Engineer: The target is a YlbF family regulator from Eubacteriales.

Target sequence: MDIIEKARELGKLLANSPEMQQYNTTEAAMKSDDKSATLMSEYKQLQIEMVKLTKGGAETQAIEETKEKLLAKQLEINSYSVTFDYLTAKANLEALMKKVNDILIYSITGESECSDDKCKSCGGGCRG

Starting minibinder sequence: SRTFMDLYMEKQRAIRILQRLVREQQEKIAREGATAKAVKELEDLQFLLDLIKNGVANGDPDLV

Backbone model:
């Protein structure tokens, strides 16, 4: 049995999955849509600003204003089909990837990555 | 080129970093007391973690 060959087969199945097809289709639509590009760019800049403010210990007013802008932008993005469809497809593909990862870890260790037992076993190491 | 896999792995790294920062702030509060400032800083970290982890519009962890 060839581990590398099985990994290649798994990769082909993922690449041809309905989840990957929907991700690719919606990504292409989003990248070709001017409104989507603007919304996602503005959202990304607000996220970057929020990280900078939080890590820099900025004033409460500046942080709260950025939170309000982020929530408003989230509503705009969720209300626009092109961006919403992309993010929905991305979330579905992420869920598929999580299932695959959980199966692999369970097969290797006998433990689920999401189980409290795995987190507790790893707790000392996970904390540092 | 950035693939889905690259974005997925970056999101997982960002989540782990933010989870560590939240835990460190919680430990700081436990050691030194729950001042209003320390609690607010924890709330801001939690907001950012939720934004990255669970927001519908934010499935992309390019931020960290």
């Amino acid at each position: 049995m060839d581990i590398i060959e099985k990994a290649r087969e798994l990769g082909k199945l993922l690449a041809n999955s309905p989840e990957m097809q929907q991700y690719n289709t919606t990504e292409a639509a989003m990248k070709s849509d001017d409104k989507s590009a603007t919304l996602m760019s503005e959202y990304k800049q607000l996220q970057i600003e929020m990280v900078k403010l939080t890590k820099g210990g900025a004033e409460t007013q500046a942080i709260e204003e950025t939170k309000e802008k982020l929530l408003a932008k989230q509503l705009e993005i969720n209300s626009y089909s092109v961006t919403f469809d992309y993010l929905t497809a991305k979330a579905n593909l992420e869920a598929l990837m999580k299932k695959v990862n959980d199966i692999l870890i369970y097969s290797i260790t006998g433990e689920s990555e999401c189980s409290d037992d795995k987190c507790k076993s790893c707790g000392g190491g996970c904390r540092g | 080129s950035r693939t889905f896999m690259d974005l997925y792995m970056e999101k997982q790294r960002a989540i782990r970093i933010l989870q560590r920062l939240v835990r460190e702030q919680q430990e700081k509060i436990a050691r030194e007391g729950a001042t209003a400032k320390a609690v607010k800083e924890l709330e801001d970290l939690q907001f950012l973690l939720d934004l990255i982890k669970n927001g519908v519009a934010n499935g992309d962890p390019d931020l960290v």

Analyst: Nothing here is measured; structures and binding outcomes alike are computed predictions.

Engineer: The first round is K40→E/A57→T. Binder K40 forms a salt bridge with target E64, close to target K67, and loop residue A57 rests on target Y43. What happens?

Analyst: The pair is predicted to be damaging, so the start remains the parent sequence. The model cannot place this binder reliably, leaving no contacts to implicate either replacement.

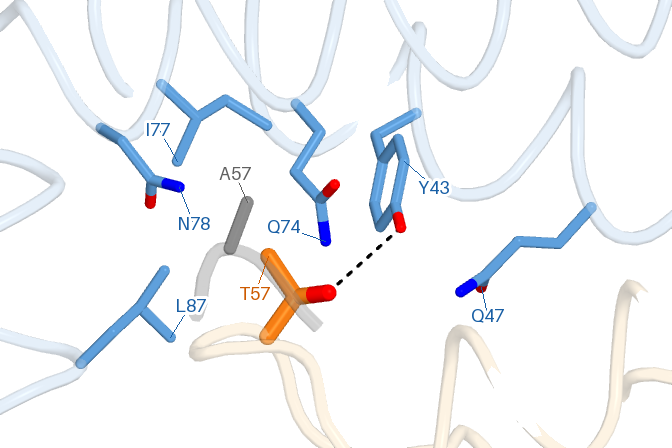
A57→T near target Y43 and Q47, with the old side chain gray, the new one orange and target residues blue. Throughout, dashed lines are the polar contacts of just the one model drawn; the description keeps to bonds found in a majority of the models.

Engineer: What about G59→I, at a loop glycine with no stable target contact?

Analyst: The modelled interface improves greatly, and I59 is carried forward. It has no stable contact either. Target T54 now meets binder L48 instead of L45, but the contacts offer no clear explanation. Replacing flexible glycine may restrict the loop to a useful shape.

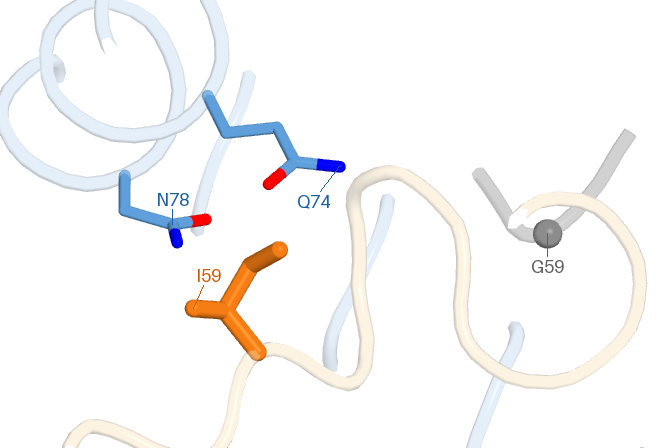
G59→I near target Q74 and N78, with the old binder overlaid on the new pose.

Engineer: In the binder's first helix, F4 nestles among target Y23, L93, E94 and M97. How does F4→W fare?

Analyst: It is expected to reduce affinity, so F4 stays. Tryptophan touches the same residues, while binder L48 loses target T54. Perhaps the larger ring shifts how the binder sits.

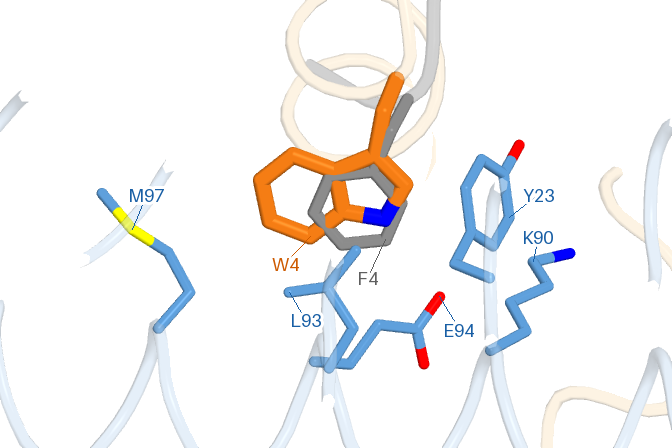
F4→W beside target Y23, L93, E94 and M97.

Engineer: And V56→P? That loop valine touches target Y43, I77 and L87.

Analyst: The calculation favors it, and P56 joins the parent sequence. Proline keeps those partners and adds target M40 and Q74, although binder L48 loses target V51. Its compact ring probably suits this largely hydrophobic patch while stiffening the loop.

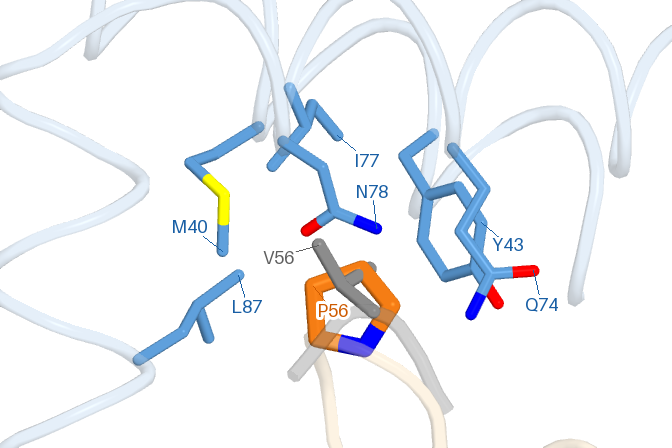
V56→P among target M40, Y43, Q74, I77 and L87.

Engineer: Next is F47→W, in the second helix, where phenylalanine lies against target M50, K67, L70 and L71.

Analyst: It is predicted to be tolerated, without gain, so F47 remains. Tryptophan keeps the same partners, and binder L48 trades target M50 for V51. The smaller ring apparently covers this surface well enough.

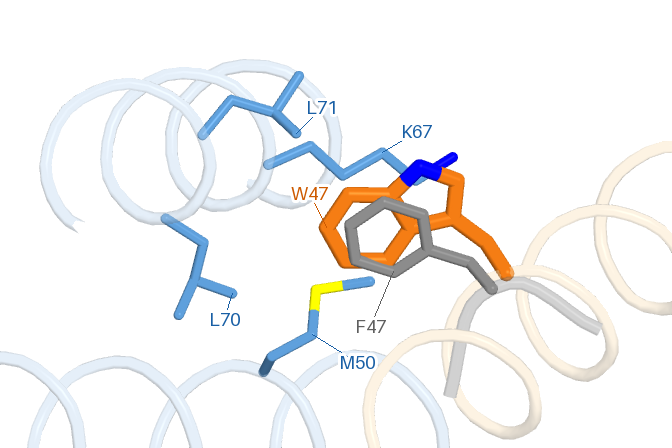
F47→W against target M50, K67, L70 and L71.

Engineer: What does K40→V/P56→Y do? Binder K40 touches target T60 and pairs with E64, while P56 occupies the patch around target Y43.

Analyst: The modelled interface deteriorates sharply, and neither is kept. Valine loses the salt bridge and only grazes T60. Tyrosine hydrogen-bonds to target N78 but gives up M40, I77 and L87. Lost hydrophobic packing may matter, though the two effects cannot be separated.

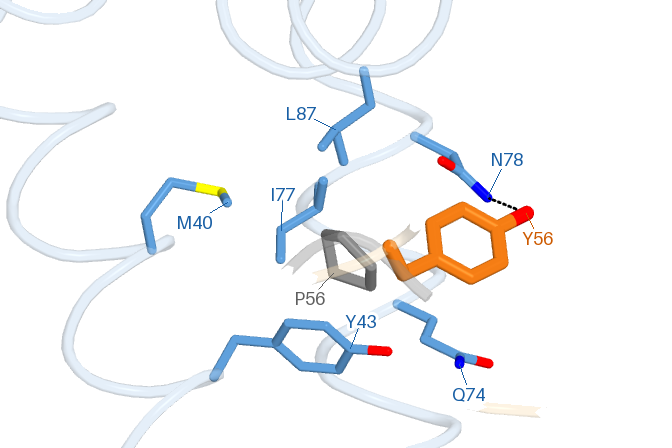
P56→Y near target M40, Y43, Q74 and N78.

Engineer: How about F4→I, removing the ring that contacts target Y23, L93, E94 and M97?

Analyst: By the model, this variant is far less likely to bind, so F4 is retained. Isoleucine reaches target M20, Y23 and L93 but misses E94 and M97. Binder M5 and K11 also lose their packing against M97 and E94, respectively. The flat ring seems to seat this whole stretch of helix.

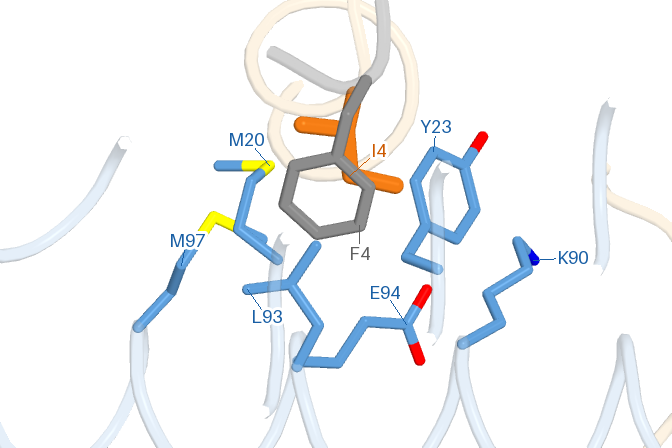
F4→I among target M20, Y23, L93, E94 and M97.

Engineer: Consider E41→H/V64→L. Binder E41 has no consistent partner, and the terminal V64 just brushes target V51 and K55.

Analyst: Together they are expected to enhance affinity, and both enter the parent sequence. H41 settles on target T54, L64 on target V51, and binder D44 gains target I63. Broader coverage of this target helix probably helps, but neither replacement can take sole credit.

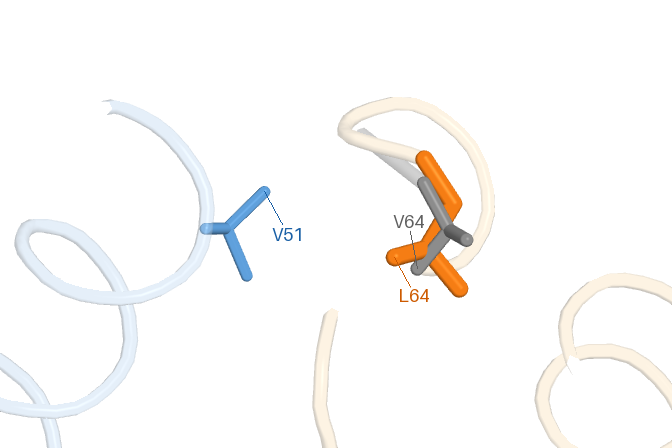
V64→L beside target V51.

Engineer: Then R2→P/I52→A? Binder R2 skims target E27, and I52, in the second helix, makes no lasting contact.

Analyst: This pair is predicted to be advantageous, and both are carried forward. Neither new residue holds a target contact, so the effect may be indirect, through the binder's shape. Elsewhere, binder F47 gains target L70, L63 gains target I48, and N58 makes a backbone hydrogen bond to target Q47.

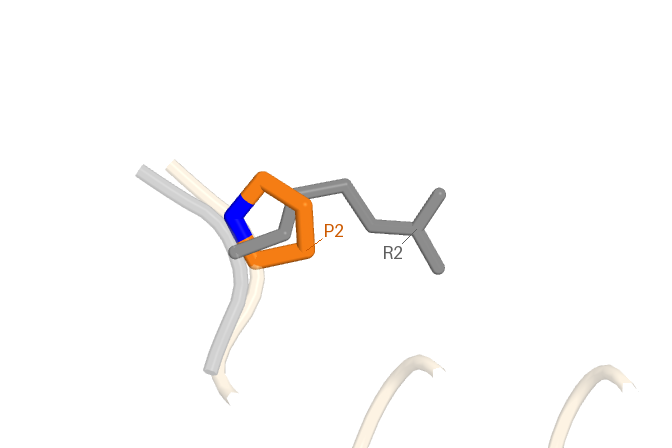
R2→P, with no target residue near enough to draw.

Engineer: In the loop, I59 now leans on target Q47, while L63 touches target I48 and has a backbone hydrogen bond to K55. What of I59→H/L63→D?

Analyst: Predicted binding is about level, and the parent sequence stands. Histidine hydrogen-bonds to Q47 as binder N58 loses its own bond there. Aspartate drops I48 but keeps the backbone bond. The gains and losses may cancel.

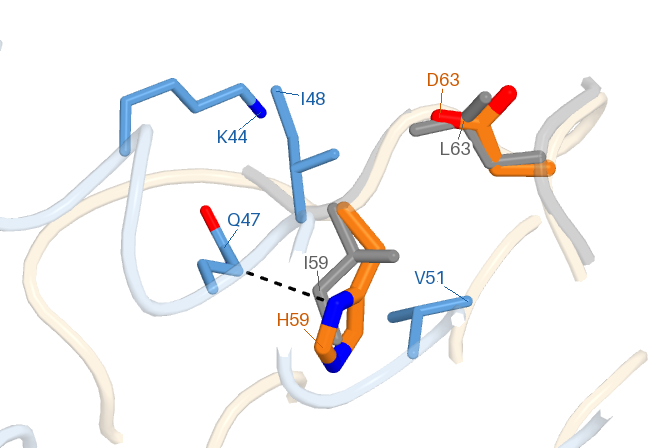
I59→H/L63→D near target K44, Q47, I48 and V51.

Engineer: The next round is K40→Q/L51→Q. Binder K40 meets target T60 and E64; L51 lightly touches target Y43, L70 and Q74.

Analyst: The calculation shows no real preference, so neither is adopted. Q40 exchanges the salt bridge for a hydrogen bond to E64, and Q51 hydrogen-bonds to Y43 and Q74. Such bonds may only repay the cost of taking polar groups out of water.

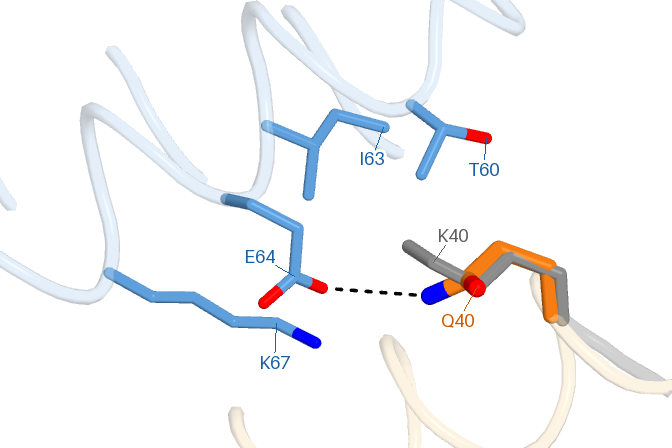
K40→Q near target T60, E64 and K67.

Engineer: And K40→H alone, at the lysine paired with target E64?

Analyst: Expected affinity hardly moves, and K40 stays. Histidine merely grazes target T60, with no salt bridge. That bridge may be worth little because lysine also sits near the like charge of target K67.

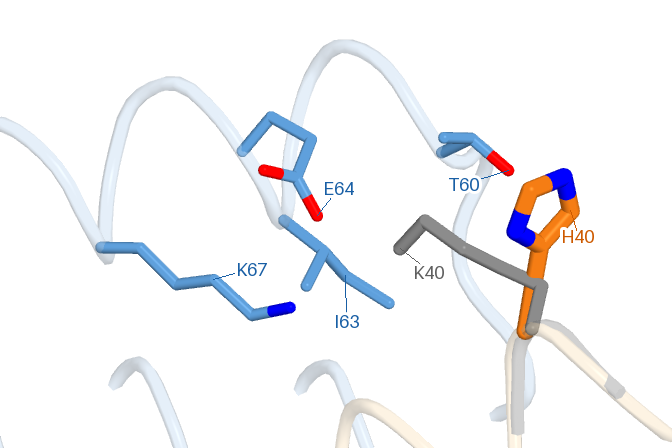
K40→H beside target T60, E64 and K67.

Engineer: What comes of L63→W, where leucine rests against target I48?

Analyst: The model rates it as tolerated but no better, so L63 remains. Tryptophan spreads across target K44, Q47, I48 and V51. However, binder N58 loses its backbone bonds to K44 and Q47, and binder I59 leaves Q47. The big ring seems to gain contact at its neighbours' expense.

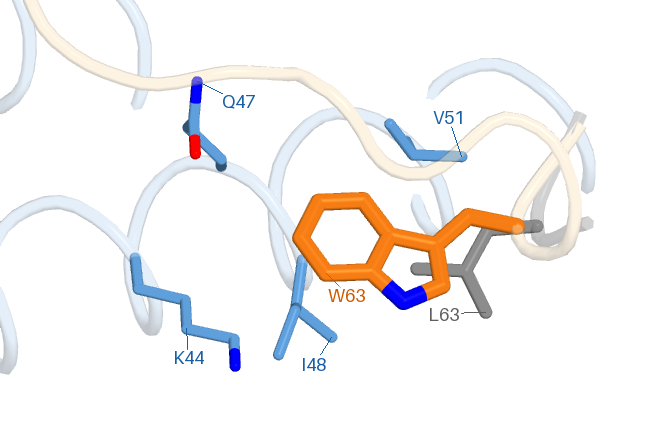
L63→W against target K44, Q47, I48 and V51.

Engineer: How does K40→Y compare, again replacing the lysine on target T60 and E64?

Analyst: It is about as likely to bind, by the model, and the parent sequence is unchanged. Tyrosine makes only glancing contact with T60, further suggesting that this position contributes little.

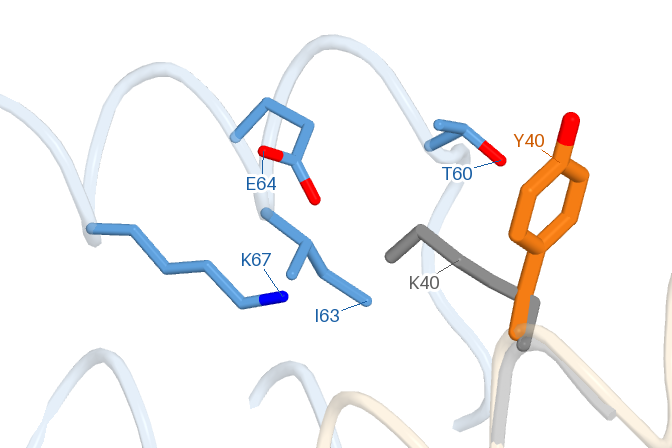
K40→Y near target T60, I63 and E64.

Engineer: Take P56→Y/A57→F. Binder P56 contacts target M40, Y43, Q74, I77 and L87; A57 touches Y43 and has a backbone bond to target Q47.

Analyst: The calculation disfavors the pair, and neither is kept. Tyrosine loses M40 but hydrogen-bonds to target Y43 and N78, while phenylalanine reaches target M40 and K44. Binder N58 loses both backbone bonds, so two bulky rings may distort the loop despite their added contacts.

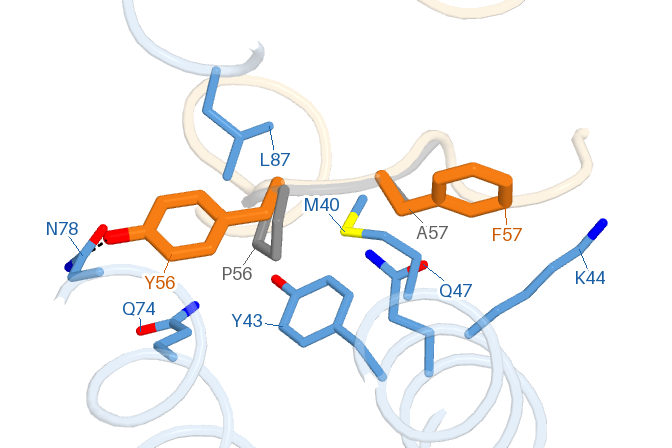
P56→Y/A57→F among target M40, Y43, K44, Q47 and N78.

Engineer: And F4→A/N58→Y? Binder F4 sits on target Y23, L93, E94 and M97, and N58 has those backbone bonds to target K44 and Q47.

Analyst: The modelled interface deteriorates, so the parent sequence holds. Alanine retains only Y23. Tyrosine loses the Q47 bond but lies against target K90 and hydrogen-bonds to E94. Losing the F4 ring is a plausible cause, consistent with F4→I, though this round does not isolate it.

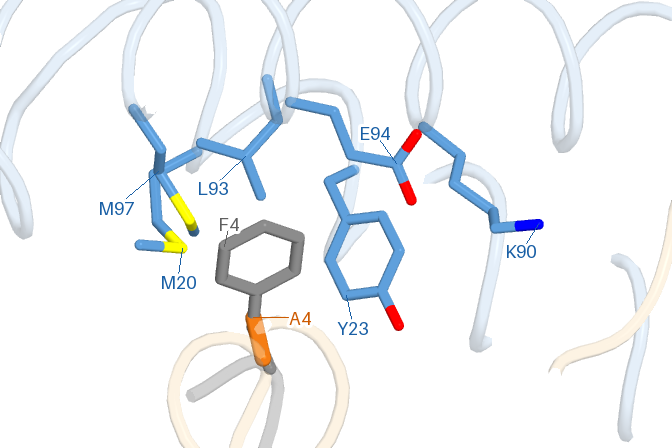
F4→A near target Y23, L93, E94 and M97.

Engineer: Which design ranks highest overall?

Analyst: The one carrying R2→P/E41→H/I52→A/V56→P/G59→I/V64→L. Its interface is confidently modelled, and the calculation strongly favors it over the start.

Final sequence: SPTFMDLYMEKQRAIRILQRLVREQQEKIAREGATAKAVKHLEDLQFLLDLAKNGPANIDPDLL

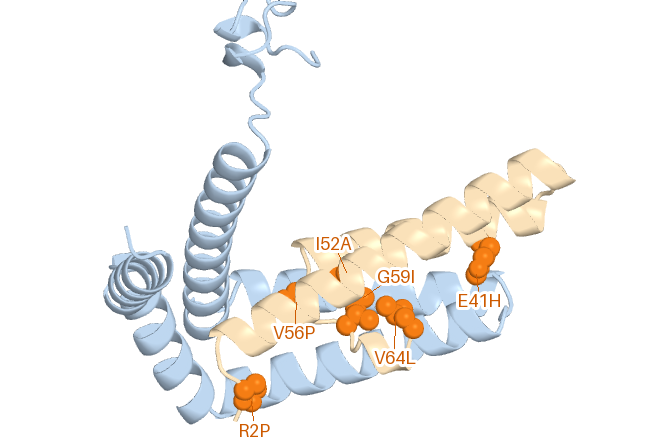
The final complex, with the target pale blue, the binder pale orange and side chains that differ from the start as orange spheres.

Engineer: What does this target want from a binder?

Analyst: The predictions favor phenylalanine at binder position 4, against target Y23, L93, E94 and M97, supported by binder M5, Y8 and the K11 salt bridge. In the second helix, they favor an aromatic residue at 47 on target K67, L70 and L71, with binder L48 covering target M50, V51 and T54. In the loop, they favor proline at 56 on the patch around target Y43, and isoleucine over glycine at 59. Binder H41 with L64, and P2 with A52, are supported only as pairs.

Positions 40 and 63 look permissive, although glutamate and valine at 40 appear in disfavored pairs. The predictions argue against enlarging or removing the ring at 4, and against the combinations placing tyrosine at 56. Extra bulk at 47 or 63 brings no predicted gain.